# Changes to an antibody Fv against Dictyostelium csn3

Target, COP9 signalosome complex subunit 3 (csn3) from Dictyostelium discoideum: AFKKYKKAIEAFKFVITAPASALSAITVEAYKKYLIVYLIQFGSVQHFPKCTPAVVQRNIKSHCKPYTEFVQSFSNGNINDIMNKASSGAEFFQKDSNWGLVKLSIKSTYRRNIKKLTQTFMTLSINDIAEKVSLPKAKAEQFVLKMIEEGEIFATINQKDGMVTFDECFE

Starting Fv, with heavy (HC) and light (LC) chains each numbered sequentially: VH: EVQLVQSGAEVKKPGESLKISCKGSGYSFTDYWLGWVRQMPGKGLDWIGIIYPGDSDTRYSPSFQGQVTMSVDKSITTAYLQWNSLKASDTAMYYCARQDFFDYGAFDIWGQGTLVTVSS VL: DIQMTQSPSSLSASVGDRVTITCRASQGISSYLAWYQQKPEKAPKSLIYAASSLQSGVPSRFSGSGSGTDFTLTISSLQPEDFATYYCQQYNSYPLTFGQGTKLEIK

The two are predicted to dock like this:
Amino acid sequence: AFKKYKKAIEAFKFVITAPASALSAITVEAYKKYLIVYLIQFGSVQHFPKCTPAVVQRNIKSHCKPYTEFVQSFSNGNINDIMNKASSGAEFFQKDSNWGLVKLSIKSTYRRNIKKLTQTFMTLSINDIAEKVSLPKAKAEQFVLKMIEEGEIFATINQKDGMVTFDECFE
Amino acid sequence: EVQLVQSGAEVKKPGESLKISCKGSGYSFTDYWLGWVRQMPGKGLDWIGIIYPGDSDTRYSPSFQGQVTMSVDKSITTAYLQWNSLKASDTAMYYCARQDFFDYGAFDIWGQGTLVTVSS
Amino acid sequence: DIQMTQSPSSLSASVGDRVTITCRASQGISSYLAWYQQKPEKAPKSLIYAASSLQSGVPSRFSGSGSGTDFTLTISSLQPEDFATYYCQQYNSYPLTFGQGTKLEIK
Repeated sequence: AFKKYKKAIEAFKFVITAPASALSAITVEAYKKYLIVYLIQFGSVQHFPKCTPAVVQRNIKSHCKPYTEFVQSFSNGNINDIMNKASSGAEFFQKDSNWGLVKLSIKSTYRRNIKKLTQTFMTLSINDIAEKVSLPKAKAEQFVLKMIEEGEIFATINQKDGMVTFDECFE
Repeated sequence: EVQLVQSGAEVKKPGESLKISCKGSGYSFTDYWLGWVRQMPGKGLDWIGIIYPGDSDTRYSPSFQGQVTMSVDKSITTAYLQWNSLKASDTAMYYCARQDFFDYGAFDIWGQGTLVTVSS
Repeated sequence: DIQMTQSPSSLSASVGDRVTITCRASQGISSYLAWYQQKPEKAPKSLIYAASSLQSGVPSRFSGSGSGTDFTLTISSLQPEDFATYYCQQYNSYPLTFGQGTKLEIK
């Protein structure tokens, strides 16, 4: 379910690590997308690929400030900080046509947080899940149902009481 | 600038069909849920439902389930609300509204409304 | 379904007054509550989301508070442009539901 971004990440790495004597617009664009797509794929931040030229490392952060601040907000896992950084950078993300990627990174964080709950608890109500991941109940249910449908988690929802029982995958 | 622009006022007779539109511009149309809200003359606001243009996922209020159909055309960033057979009680102002950028919040942008009048 | 009950249904106030409008949910909705302002023949305008967070461009005289079932919209010093109908709306559970509205009139 998480494999489709790996090729994109390698392409961005190739552009970012290409030998350079000056920072190019193509490198800046690749770095913006690299930061977000890496976060979507792996759930963690990697600031620079190996062998990134010194001129890129030295100069690129000033061109990508909303992006680096946004991805750094994931370091502590506080969804409120993540949301604040997304909002403060929204104008820049929209102008770059990267707003969709930013929203995907936030959605992937909710999915990852819900999946972590399946590893800690045997059963939780939809309301408990919603509270723990900071979502409205209706949206938490939508995430859980979608994740079950896609095989990302293995669970059964009792519609009468809203209890979710997490199952182990044997396949 | 972010805008939702709705189609013009409609005057119809009971039993007729109708499809009204809501065109979004200035934002990534497929990345936000879009809602429909009814306001009967002199009355409050009634939620009809929401649709996600990215995959056409829909949620209807039970009061409107089976009464209307929400749809989208992503290629022209337009959402639709459609009746197969209008009733006099469908006379109302209809608004489209976008959920905030996070998709899990309140409606932050509203269309100007489409007045639908159904009378014989 | 979660019913949202606003109080009062209408009120009269003077410019400069402090105005308080309440909204009660029939079930707990955490802080997933919004407030809207609607002037005659205009679309609603978002004022508050998440019970207390002010929408961009909304004057600081507007504030919201509450969680669970009891919520309050406050206008600290009423201005002429604030005479309107105010709606609360919960977005915790489907169906999404609005309060019946509070009409704020000039005294």

All structures and binding effects here are model predictions, and experiments might show something different.

## HC Q99->L/D100->E

In CDR-H3, HC Q99 hydrogen-bonds to target K139, while HC D100 has no stable contact. The variant scores below the starting design, which remains the baseline.

Neither new residue engages the target, and contacts elsewhere with target K146, Q142 and W99 disappear. The pair may disturb how the loop sits.

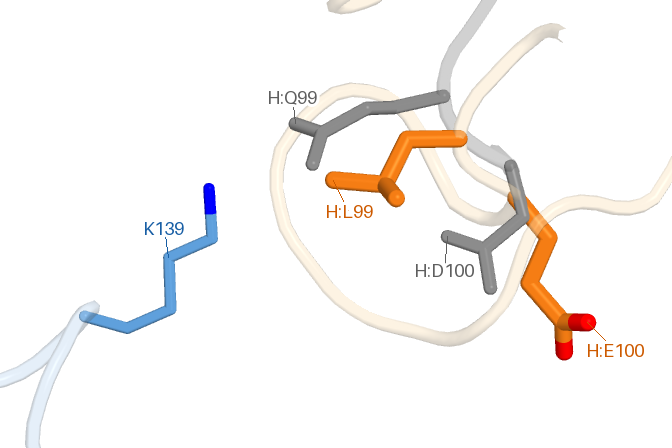
HC Q99->L/D100->E near target K139, with old side chains gray, new ones orange and target residues blue. The close-ups each come from a single predicted structure, whose polar contacts are dashed; a bond that most other predictions lack is treated as absent in the text.

## HC S28->T/Q99->L

HC S28 in CDR-H1 makes no lasting contact, and HC Q99 bonds to target K139. Predicted affinity is higher, and both changes enter the baseline.

Neither new side chain holds the target. HC Y104 gains a hydrogen bond to target Y110, while HC D55 releases target K146 and LC Y94 releases target Q142. Since leucine appears in both variants so far, HC D100->E is the likelier cause of the earlier drop.

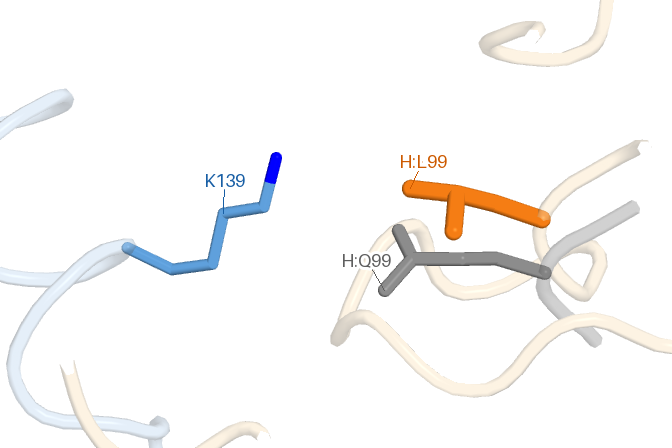
HC Q99->L beside target K139.

## HC T28->S/F102->L

HC T28 has no regular partner, and HC F102 in CDR-H3 rests on target M83. The variant scores level with the baseline and is not kept.

Leucine also packs against target M83, suggesting that this contact needs a hydrophobic side chain but no ring.

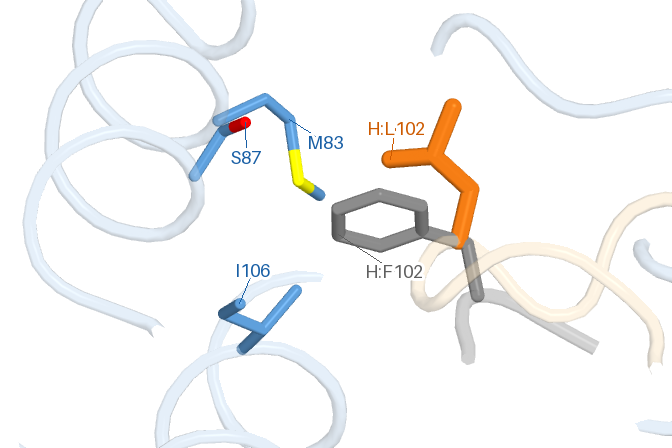
HC F102->L with target M83, S87 and I106.

## HC T28->S/D57->Y

Neither HC T28 nor HC D57, in CDR-H2, touches the target consistently. Predicted affinity is probably lower, so the baseline stands.

The replacements find no partners either, although LC Y94 regains its hydrogen bond to target Q142. The contacts do not explain a decline.

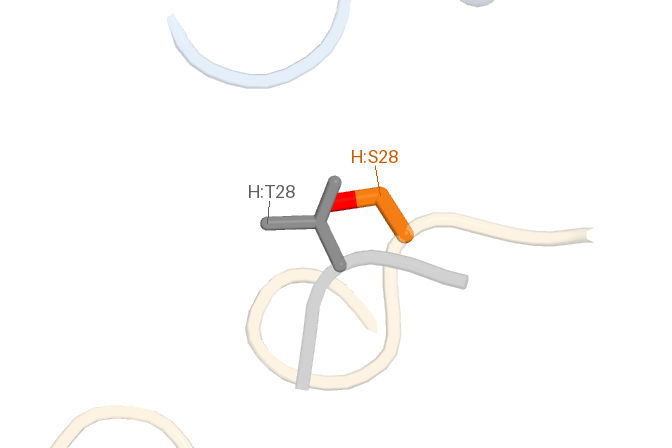
HC T28->S, with no target residue close enough to draw.

## HC T28->S/R59->Y and LC L96->E

HC R59 in CDR-H2 lies against target Q142. HC T28 and LC L96, in CDR-L3, lack stable contacts. This variant scores above the baseline and replaces it.

HC Y59 keeps the packing on target Q142, the other new residues stay unengaged, and HC F102 now reaches target A86. Removing an arginine and adding a glutamate may suit this lysine-rich surface, but no single change is isolated.

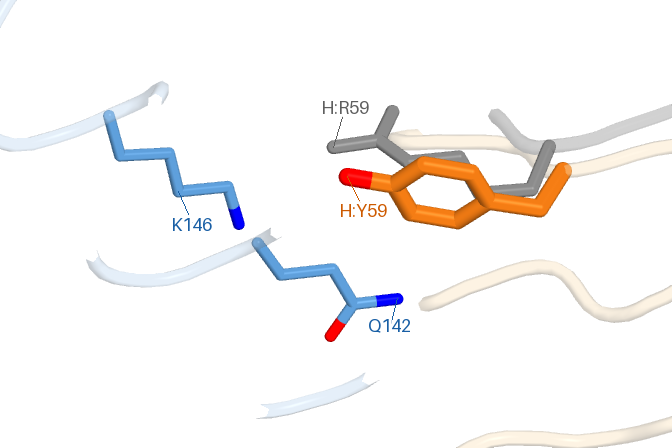
HC R59->Y with target Q142 and K146.

## HC Y59->R/L99->E and LC E96->L

HC Y59 packs against target Q142, HC L99 grazes target K139, and LC E96 has no steady partner. Predicted affinity is far lower, and the baseline is retained.

No reliable bound arrangement emerges, so new contacts cannot be read. Despite the nearby lysine, glutamate at HC 99 may be costly to bury where uncharged glutamine and leucine fit. The two reversions could also contribute.

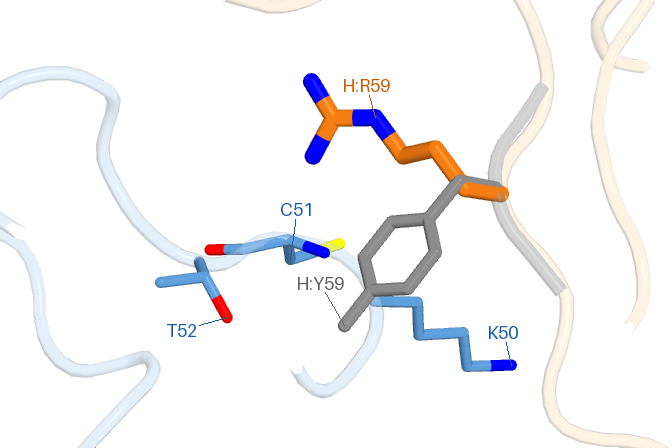
HC Y59->R, with the old binder overlaid on the new pose and target K50, C51 and T52 drawn.

## HC Y59->R/D103->S and LC E96->L

The same reversions accompany a change at HC D103 in CDR-H3, which forms a salt bridge with target K103 and bonds through its backbone to target K139. The variant scores far below the baseline and is dropped.

HC S103 only brushes target P136, and HC R59 scarcely reaches target Q142. CDR-H1 rearranges its contacts: HC D31 trades its hydrogen bonds for a salt bridge with target K103, and HC Y32 stops packing on target W99. The lost aspartate plausibly anchors CDR-H3 among the target's lysines.

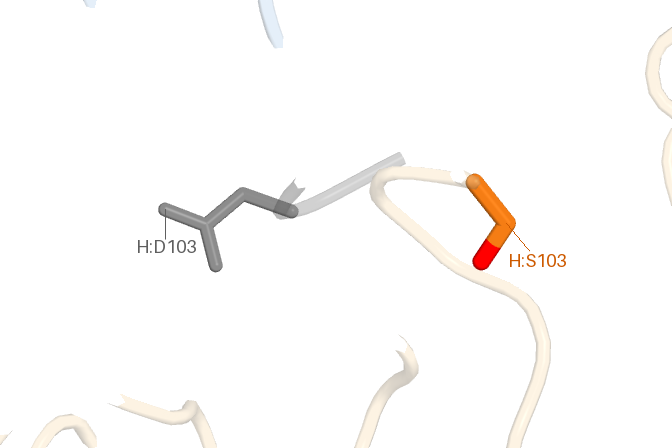
HC D103->S, with the old binder overlaid on the new pose and no target residue near enough to draw.

## HC Y59->R/Y104->W and LC E96->L

Here the reversions join a change at HC Y104 in CDR-H3, which packs against target M83, L135 and P136 and hydrogen-bonds to target Y110. Predicted affinity is about the same, and the baseline stays.

Tryptophan retains target M83 and P136, and HC R59 packs against target Q142. A large aromatic seems sufficient without the bond to target Y110. The reversions are tolerated here, which points to HC L99->E and D103->S as the main causes of the two large drops.

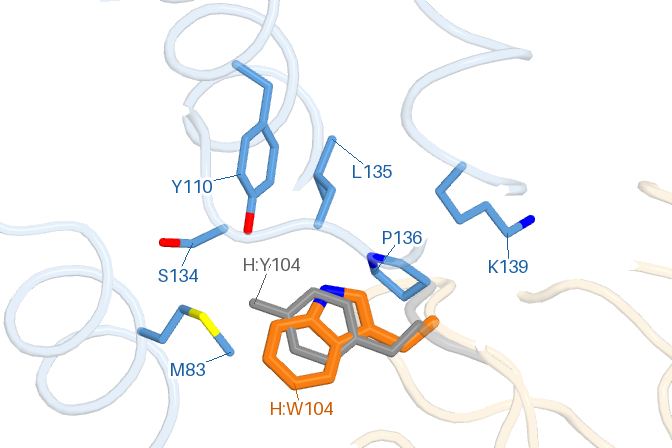
HC Y104->W among target M83, Y110, S134, L135, P136 and K139.

## HC S28->R/Y59->R and LC E96->L

Of these three residues, only HC Y59 has a regular partner, target Q142. The variant scores slightly below the baseline and is set aside.

HC R59 preserves that contact, while HC R28 and LC L96 make none. Added positive charge may be mildly unfavorable against a basic surface.

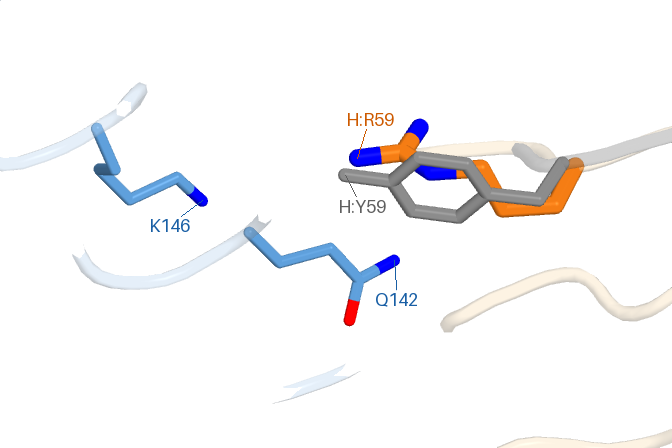
HC Y59->R with target Q142 and K146.

## HC A106->Y/I109->Y

Both residues lie late in CDR-H3, without persistent target contacts. Predicted affinity is slightly higher, and both tyrosines join the baseline.

Neither ring engages the target, so the contacts leave the gain unexplained. Support for the loop's shape is one possibility.

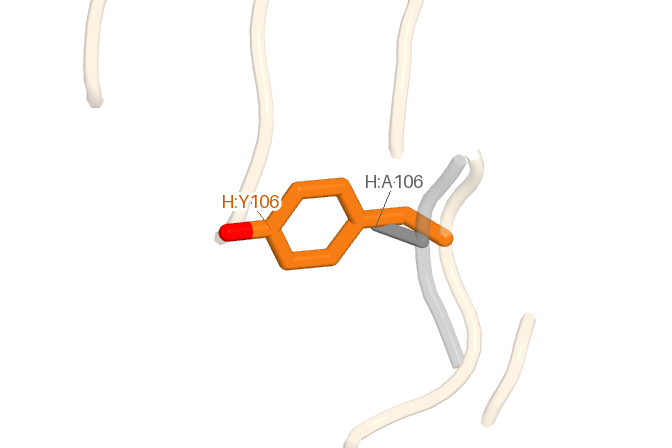
HC A106->Y, with no target residue within drawing range.

## HC D100->T and LC E96->L

Neither acidic residue contacts the target steadily. The variant scores far below the baseline, which is unchanged.

The pose shifts, with HC T100 just grazing target M83. HC S28 meets target Q94, and HC D31 exchanges its bonds to target G100 and K103 for contact with target W99. Both replacements of HC D100 occur in variants that score lower, so aspartate may help shape the loop, though neither is tested alone.

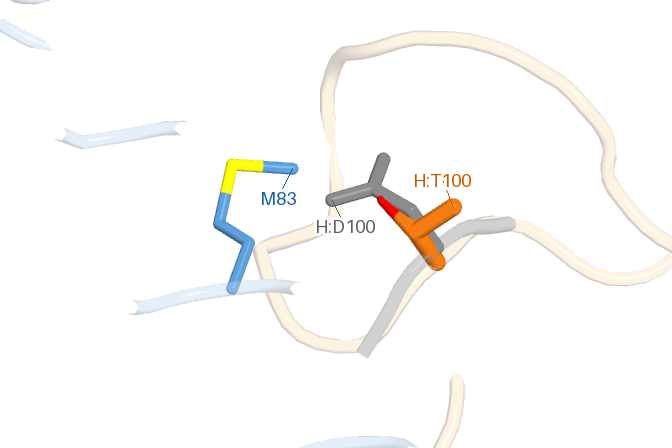
HC D100->T near target M83, with the old binder overlaid on the new pose.

## HC F101->W

HC F101 in CDR-H3 nestles against target W99, V102 and K103, and its backbone bonds to that lysine. Predicted affinity is lower, so phenylalanine stays.

Tryptophan keeps the backbone bond and target W99, but otherwise packs against target M83, A86 and I106. HC F102 loses target A86, HC D31 loses its bond to target G100, and the salt bridge from HC D57 to target K146 breaks. The larger ring probably crowds its neighbors.

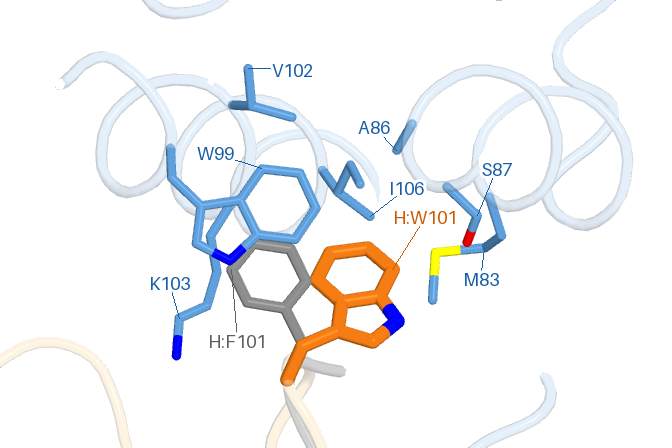
HC F101->W with target M83, A86, S87, W99, V102, K103 and I106.

## HC G54->Y and LC E96->L

HC G54 in CDR-H2, like LC E96, has no lasting target contact. The variant scores slightly below the baseline and is not adopted.

Neither replacement gains a partner, and LC Y94 stops packing against target Q142, which may account for the dip. Its small size suggests that HC D100->T drives the large loss when paired with the same LC change.

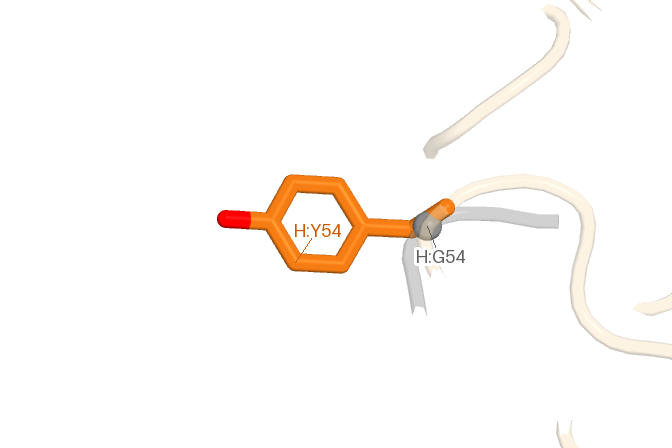
HC G54->Y, with no target residue close enough to show.

## LC Y94->N

LC Y94 in CDR-L3 packs against target A138 and Q142 and hydrogen-bonds to target K139 and Q142. Predicted affinity is essentially unchanged, and the baseline keeps tyrosine.

Asparagine retains only target A138. Meanwhile, HC D103 swaps its backbone bond to target K139 for packing and a salt bridge, which may compensate.

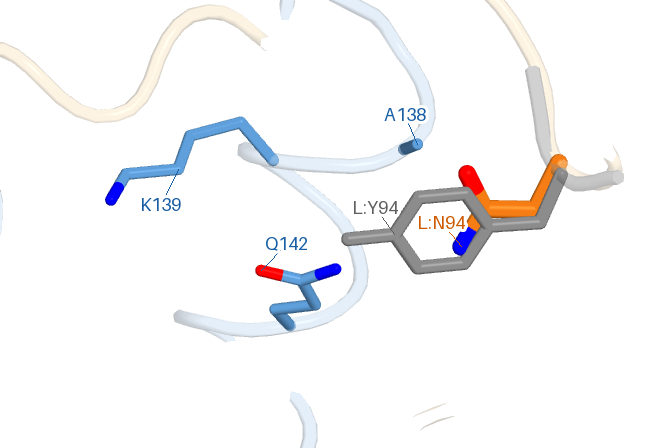
LC Y94->N with target A138, K139 and Q142.

## The final design and what the target favors

The best design carries HC R59->Y/Q99->L/A106->Y/I109->Y and LC L96->E, and its predicted affinity is far higher than that of the starting Fv.

Final sequence: VH: EVQLVQSGAEVKKPGESLKISCKGSGYSFTDYWLGWVRQMPGKGLDWIGIIYPGDSDTYYSPSFQGQVTMSVDKSITTAYLQWNSLKASDTAMYYCARLDFFDYGYFDYWGQGTLVTVSS VL: DIQMTQSPSSLSASVGDRVTITCRASQGISSYLAWYQQKPEKAPKSLIYAASSLQSGVPSRFSGSGSGTDFTLTISSLQPEDFATYYCQQYNSYPETFGQGTKLEIK

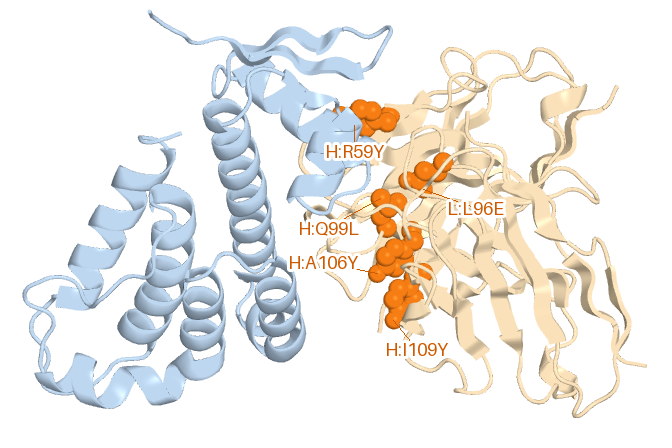
The final complex, with the target pale blue, the binder pale orange and side chains that differ from the start as orange spheres.

The predictions favor a CDR-H3 that combines hydrophobic packing with negative charge. HC F101 fits against target W99 and V102, and HC D103 pairs with target K103 and K107. HC 102 accepts phenylalanine or leucine against target M83, and HC 104 accepts tyrosine or tryptophan against target M83 and P136.

Around this core, HC D31 and Y32 hold target G100, K103 and W99, HC D57 pairs with target K146, and LC Y32 and N92 grip target L135 through A138. LC 94 tolerates tyrosine or asparagine. Aspartate at HC 100, an uncharged residue at HC 99, and HC Y59 together with LC E96 are also favored, on evidence from combined changes.

The predictions argue against enlarging HC F101, replacing HC D100 or D103, placing glutamate at HC 99 and, more weakly, adding positive charge.